The target was spermine/spermidine acetyltransferase.

Target sequence: MKLRICEITIENRHEIANLKVTEEQHKFIESTVEDCLGDAETTYKKDAISVGLYDGDTPIGYAMYGWFEEEEKAVYLNQFVIDSACQGKGYAKPLLRLLMDHFKTEYNCKVMYLSIHPENKLAQKLYESIGFHLTGEIEDEWLHGKGFIMKRMLN

Starting binder sequence: LFKKGATLDVKPSRRKRAGLGKEYNSYMLRDEETGMFVLIYVKKDTEDVKEYIREKYPEYNLKIDL

This is the structural model for those sequences.
Amino acid sequence: MKLRICEITIENRHEIANLKVTEEQHKFIESTVEDCLGDAETTYKKDAISVGLYDGDTPIGYAMYGWFEEEEKAVYLNQFVIDSACQGKGYAKPLLRLLMDHFKTEYNCKVMYLSIHPENKLAQKLYESIGFHLTGEIEDEWLHGKGFIMKRMLN
Amino acid sequence: LFKKGATLDVKPSRRKRAGLGKEYNSYMLRDEETGMFVLIYVKKDTEDVKEYIREKYPEYNLKIDL
């Protein structure tokens, strides 16, 4: 594996936008990668950053993130997607560790947050395995419904 | 979630999920008994935020200090 985080450019946008989730994941993820890219590019959503996730030159995933609370150096991971053809190959944990290192070095982030669908036990176990824990807090967002908030310190 | 009839203290919050931009304000609903929170987002152009929150969460006793 030669995992990389890459800026989204005119040259690579198309291959990132074409990444797919499975039908099972659509139960928990209502947005496509193309929708997420469009959201990040608008003036209303310019506070979110999109990146491509690569193994060498192969696009394998997508992440979108931004400040949850900047004074606390708290980053929020809005989206983390591995292409359906690349799932089950051991990419998830190494990519999340790469993202955490990226947040620490590029943005001086101290803490990372995300939310998961309450029924998505696989995602919960994944995030717990890399040091996230449920905070007991809930995010209730109109488009995505209720999410359980998870937290991890980055130091 | 909170139990039906729980009393929730509603306050503004600075925490907001990235990608919502300037279109939304954030509010924290805190259960006084358990200390659990719900973080909610309401569009800034909502005319009556208190009424909006009450209509969305009718099963709780809301203490709204905005």

All structures and binding effects described here were computed, and none was measured.

The first variant changed Ile40 to Lys in the binder's third strand. The starting design had no reliable pose on the target, so none of its residues had known partners. Judged against this parent sequence, the variant's predicted hold was looser. It had no reliable pose either, and the swap was dropped.

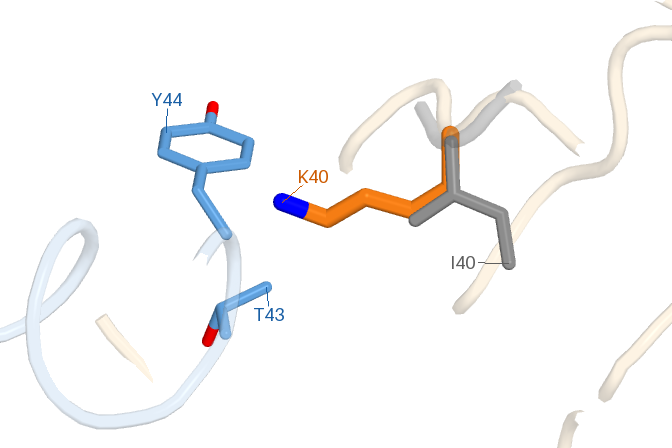
Ile40 to Lys near target Thr43 and Tyr44, with the old side chain gray, the new one orange and target residues blue. Each close-up shows one of several predicted models, with close polar atoms joined by dashes; only those that persist from model to model count as bonds in the text.

Two binder loop residues changed together, Gly19 to Leu and Gly21 to Trp. With both introduced, binding was predicted to weaken. The pose stayed uncertain. Glycine allows backbone angles that other residues disfavor, which may have mattered at either position.

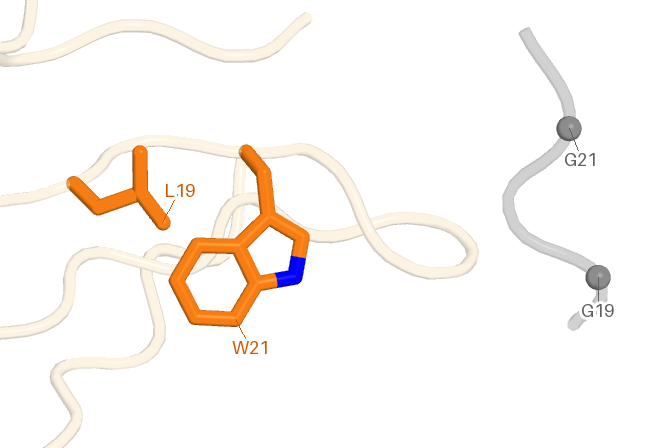
Gly19 to Leu and Gly21 to Trp, with no target residue near enough to draw.

In the same loop, Arg17 to Phe traded a positive charge for an aromatic ring. When this swap went into the binder, predicted affinity fell. No dependable pose emerged to show why.

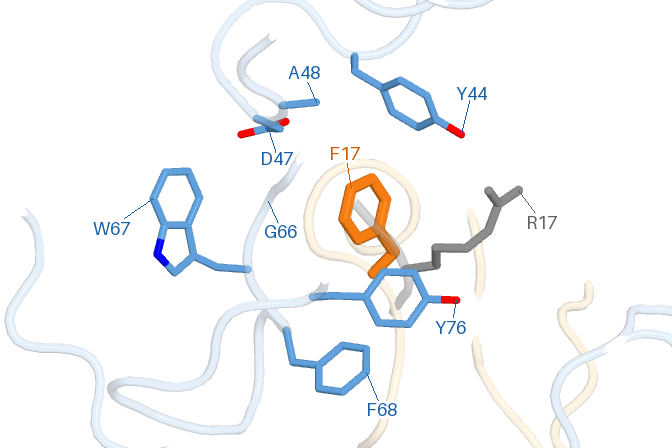
Arg17 to Phe, with target residues including Tyr44, Trp67, Phe68 and Tyr76.

Phe37 to Tyr added a hydroxyl to a ring on the binder's third strand. The variant's predicted hold was neither firmer nor looser than the parent sequence's. Its placement remained unresolved, and the swap was not kept.

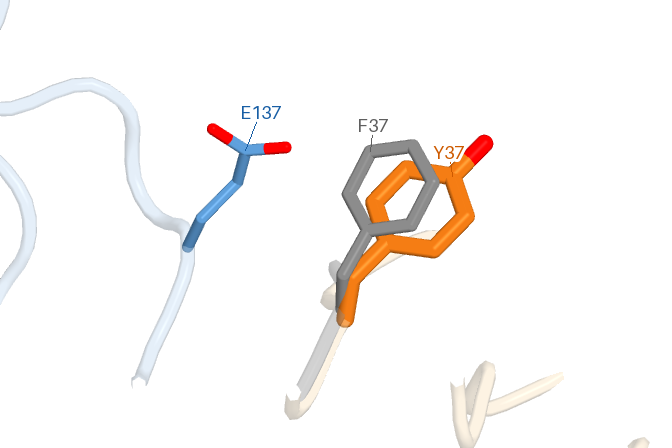
Phe37 to Tyr beside target Glu137.

The next variant paired Ala18 to Met with Glu23 to Val, both in binder loop positions. Binding was expected to weaken. Without a trustworthy pose, or either swap tested alone, the cause stayed open.

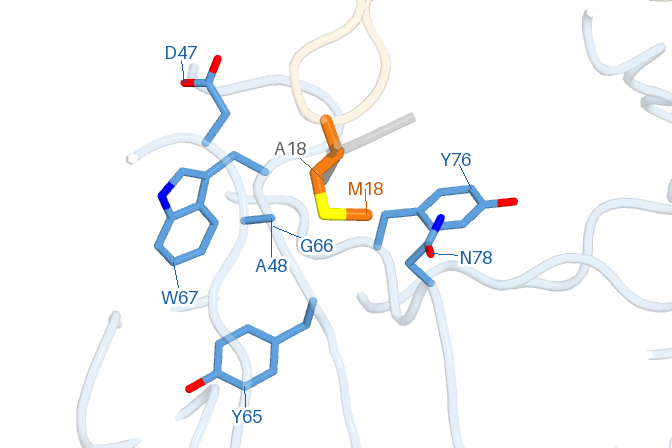
Ala18 to Met, with target residues including Tyr65, Gly66, Tyr76 and Asn78.

Leu39 to His put a polar ring in place of a hydrophobic side chain on the binder's third strand. Computed affinity fell, and the model again failed to place the binder with confidence.

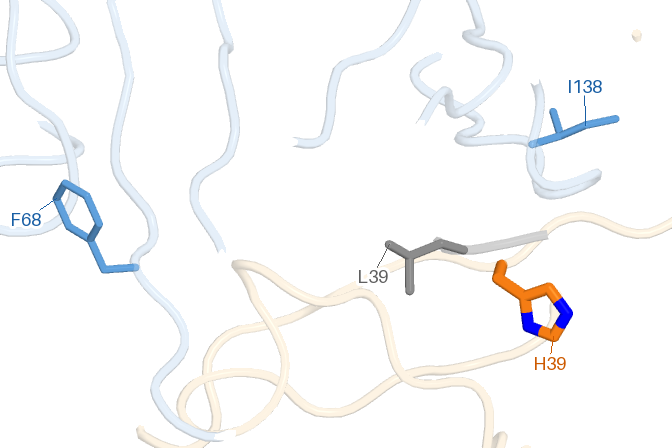
Leu39 to His near target Phe68 and Ile138.

Arg15 to Glu reversed a charge in the binder's loop. Compared with the parent sequence, the predicted hold was looser. The pose was still uncertain, so no particular charge pairing could be blamed.

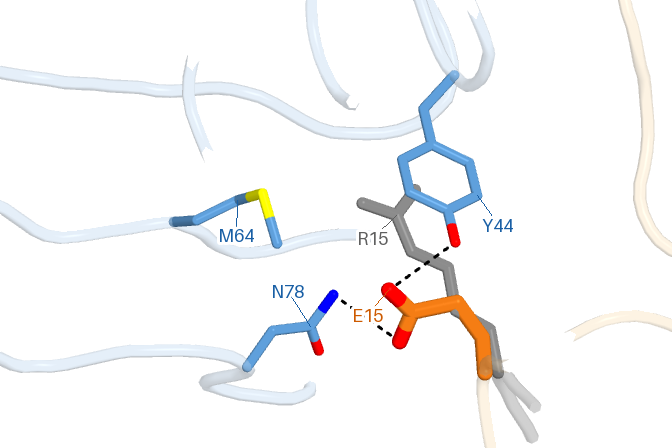
Arg15 to Glu, with target Tyr44, Met64 and Asn78.

Leu39 to Tyr brought a larger ring to the binder's third strand. With it, binding was predicted to weaken, again with no settled pose. Both His and Tyr had now fared worse than Leu, suggesting that this position suited an aliphatic side chain.

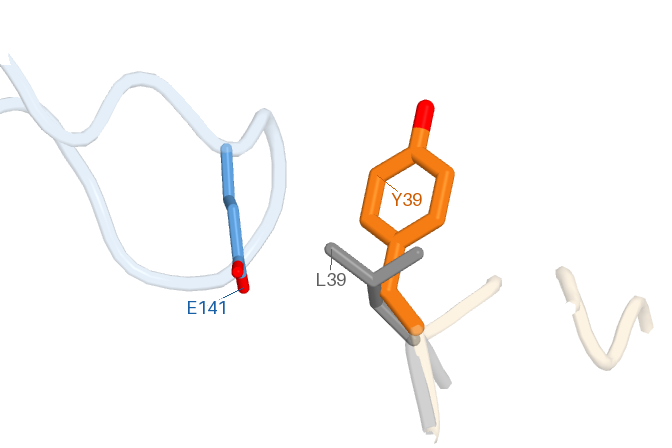
Leu39 to Tyr near target Glu141.

Ala18 to Pro changed a binder loop residue that had no established partners. With this swap in place, predicted affinity rose, and the variant became the parent sequence. The binder now had a credible pose. Pro18 lay against target Tyr65, Gly66 and Tyr76, and its backbone hydrogen-bonded to target Asn78. Proline restricts the backbone, so it probably held the loop in a shape that fitted, while its ring offered a compact nonpolar surface to the tyrosines.

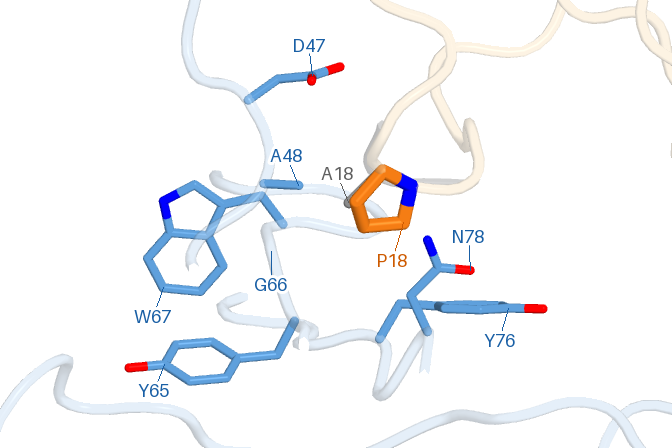
Ala18 to Pro, with target residues including Tyr65, Gly66, Tyr76 and Asn78.

Tyr41 to Phe removed a hydroxyl from the binder's third strand, where Tyr41 had rested against target Glu139 and hydrogen-bonded to it. Judged against the new parent sequence, the predicted hold was looser. The pose became unreliable. Since the ring remained, the likely loss was the hydroxyl's bond to the glutamate.

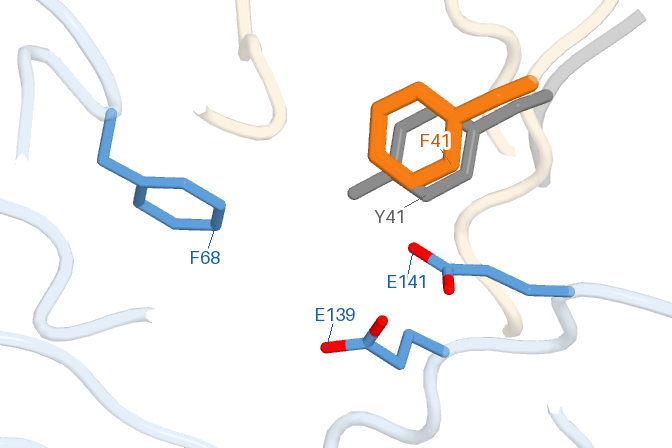
Tyr41 to Phe, with target Phe68, Glu139 and Glu141.

Arg17 to Ser shortened a binder side chain that had lain along target Tyr76 and Glu139 and formed a salt bridge with target Glu141. Binding was predicted to weaken greatly, and no reliable pose survived. Serine has neither arginine's reach nor its charge. Phenylalanine, tried earlier, also lacks the charge, so this acidic patch seemed to call for a long, positive side chain.

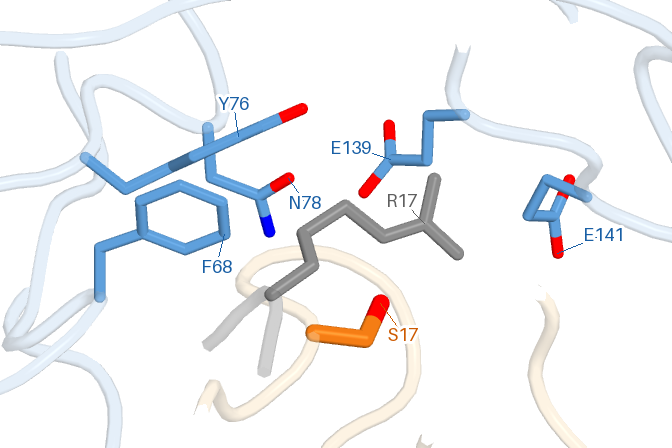
Arg17 to Ser, with target Phe68, Tyr76, Asn78, Glu139 and Glu141.

Tyr41 to Ile was combined with Lys56 to Asp. Binder Tyr41 had packed and hydrogen-bonded with target Glu139, while Lys56, in the binder's helix, had only grazed target Asp140. With both swaps, computed affinity fell sharply. The binder lost its defined placement. Isoleucine could not supply the hydrogen bond, and Asp56 may have repelled target Asp140, but their shares could not be separated.

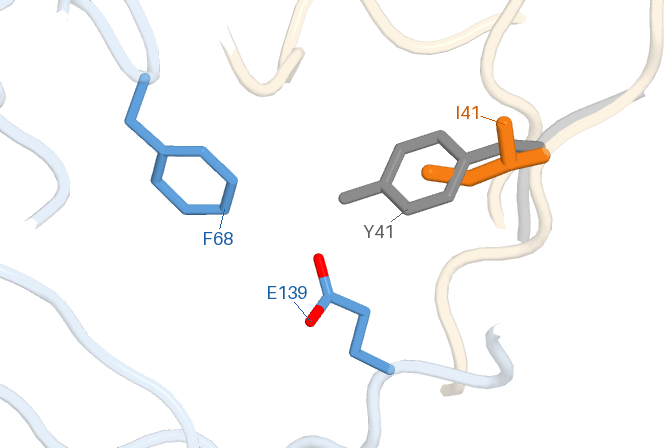
Tyr41 to Ile, with target Phe68 and Glu139.

Leu1 to Ile came with Lys22 to Arg. Binder Leu1 had leaned on target Ile138, and Lys22 had no lasting partner. The variant's predicted hold was about as firm as the parent sequence's, and neither swap was kept. Ile1 only brushed target Ile138, and Arg22 found no steady partner, suggesting that both positions tolerated conservative changes.

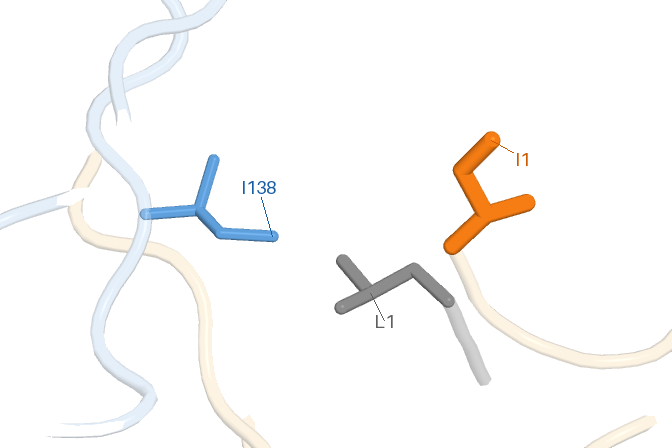
Leu1 to Ile beside target Ile138.

Phe37 to Ile altered a binder strand residue that had packed against target Glu137 and shared a backbone hydrogen bond with target Ile138. Once it was introduced, binding was predicted to improve greatly, and this variant became the parent sequence. Ile37 kept both interactions. Elsewhere, binder Leu1 gained contact with target Lys146, while binder Arg15 lost its packing on target Glu69, its salt bridge to Glu72 and its hydrogen bond to Tyr113.

Those contacts did not explain so large a gain. Isoleucine branches at the beta carbon and favors strand geometry, so it may have steadied the pairing with the target's strand. That would also fit the lack of change with Tyr, which has no such branch.

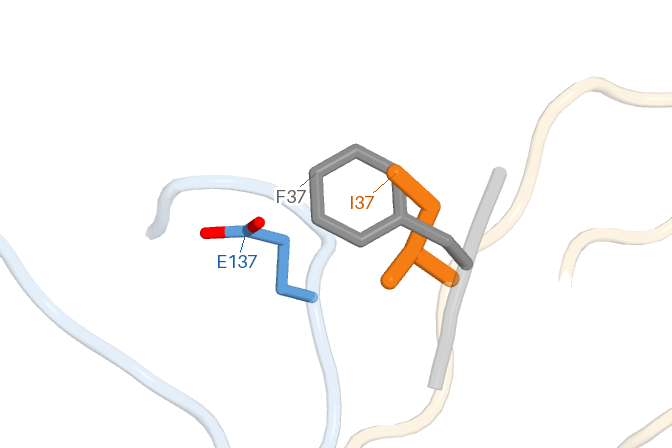
Phe37 to Ile beside target Glu137.

Leu66 to Ile changed the binder's C-terminal residue, which had made no persistent contact with the target. Predicted affinity held, and the swap was left behind. Ile66 also stayed clear of the interface, the likely reason it mattered little, although binder Leu39 picked up contact with target Ile149.

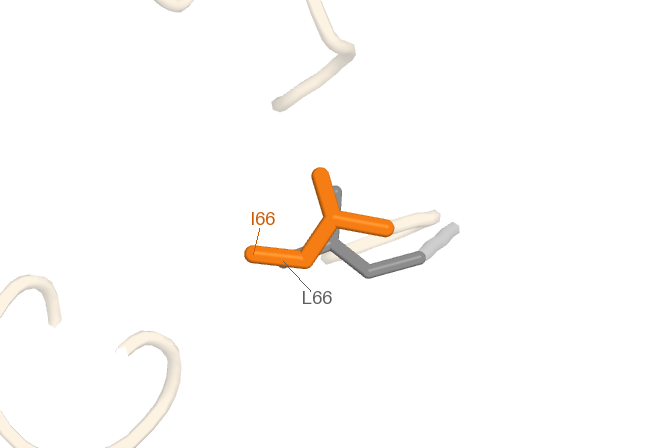
Leu66 to Ile, with no target residue near enough to draw.

Arg14 to Leu was paired with Tyr41 to Lys. Binder Arg14 had formed salt bridges with target Glu69 and Glu71. Binder Tyr41 had hydrogen-bonded to target Glu139 and packed against both it and Glu141. Relative to the parent sequence, the predicted hold was far looser, and the pose was no longer dependable. Leucine could not form the salt bridges, and lysine, despite its complementary charge, lacked tyrosine's flat ring. Either loss could have been responsible.

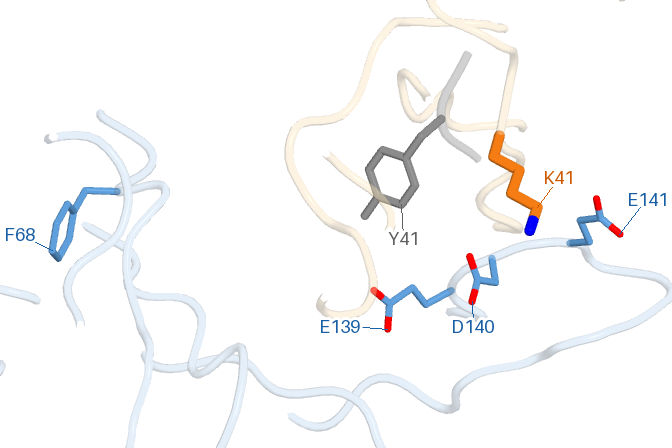
Tyr41 to Lys, with target Phe68, Glu139, Asp140 and Glu141.

Lys16 to Arg accompanied Pro18 to Glu. Binder Lys16 had made a backbone-to-backbone hydrogen bond with target Phe68. Binder Pro18 had sat against target Gly66 and Tyr76, its backbone bonded to Asn78. With these swaps, binding was expected to weaken greatly. No convincing pose remained. Arginine could in principle keep the backbone bond, whereas glutamate freed the loop and added negative charge near an acidic surface. Losing proline was thus the likelier cause, though the pair did not isolate it.

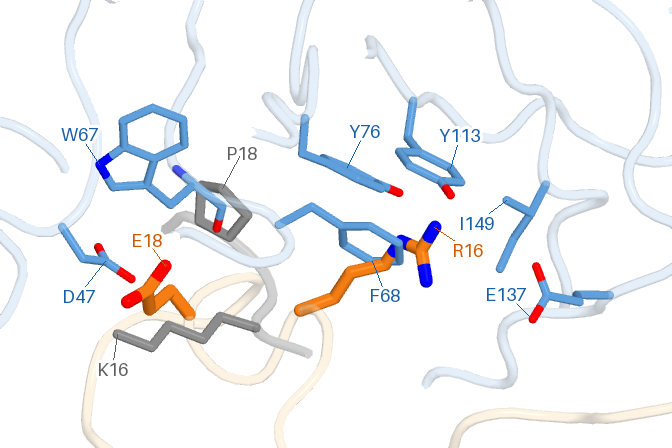
Pro18 to Glu and Lys16 to Arg, with target residues including Asp47, Trp67, Phe68 and Tyr76.

Glu23 to Gln was joined by Glu55 to Arg. In the binder's loop, Glu23 had just skimmed target Tyr44, and in its helix, Glu55 had no regular partner. When both went in, predicted affinity rose, and both were carried forward. Neither new residue touched the target consistently, but binder Arg15 regained packing on target Glu69, and binder Met36 came against target Ile138. Making the binder more positive may have suited the acidic site, although neither swap could be credited alone.

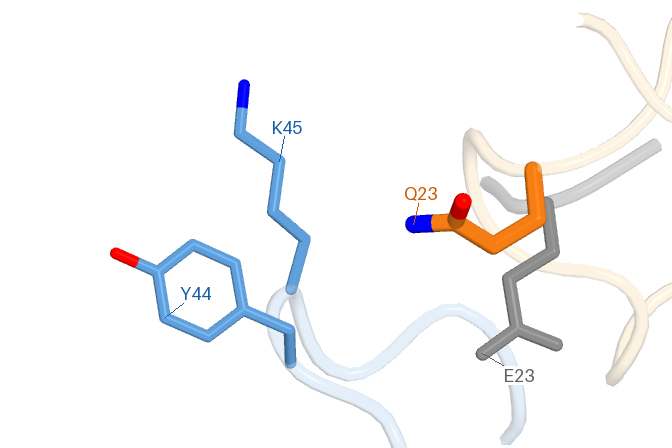
Glu23 to Gln, with target Tyr44 and Lys45.

That variant was the best overall, with a confidently modelled interface and far stronger predicted binding than the start. It carried Ala18 to Pro, Glu23 to Gln, Phe37 to Ile and Glu55 to Arg.

Final binder sequence: LFKKGATLDVKPSRRKRPGLGKQYNSYMLRDEETGMIVLIYVKKDTEDVKEYIRRKYPEYNLKIDL

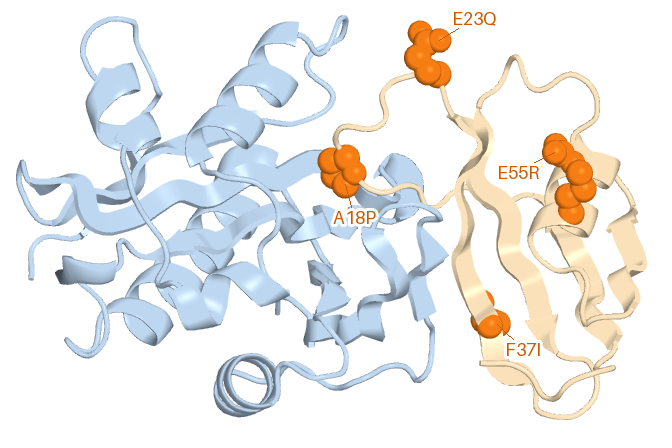
The final complex, with the target pale blue, the binder pale orange and side chains that differ from the start as orange spheres.

The predictions favored a binder that gripped this target with a positive loop and a paired strand. In the loop, they favored arginines at binder positions 14, 15 and 17, which ended in salt bridges to target Glu69 and Glu71, to Glu137, and to Glu139 and Glu141, respectively. Position 18 did best with a compact, rigid proline against target Ala48, Tyr65, Gly66 and Tyr76. The loop's backbone mattered too, with binder Lys16 bonding to target Phe68, Pro18 to Asn78, and Gly19 through Gly21 to Asp47.

In the strand, the predictions favored beta-branched Ile at binder position 37 and aliphatic Leu at 39, whose backbones paired with target Ile138 and Asp140. Position 41 wanted tyrosine, with its hydrogen bond to target Glu139. Around this core, binder Leu1, Met36 and Val38 covered target Ile138, binder Lys56 lay against target Trp142, and binder Tyr57 bonded to target Asp140.

The predictions argued against removing the loop's positive charges, placing His or Tyr at 39, or losing the hydroxyl at 41. On the weaker evidence of paired swaps, they also disfavored replacing Pro18, putting bulk in place of the glycines at 19 and 21, and adding acidic residues near this already acidic site.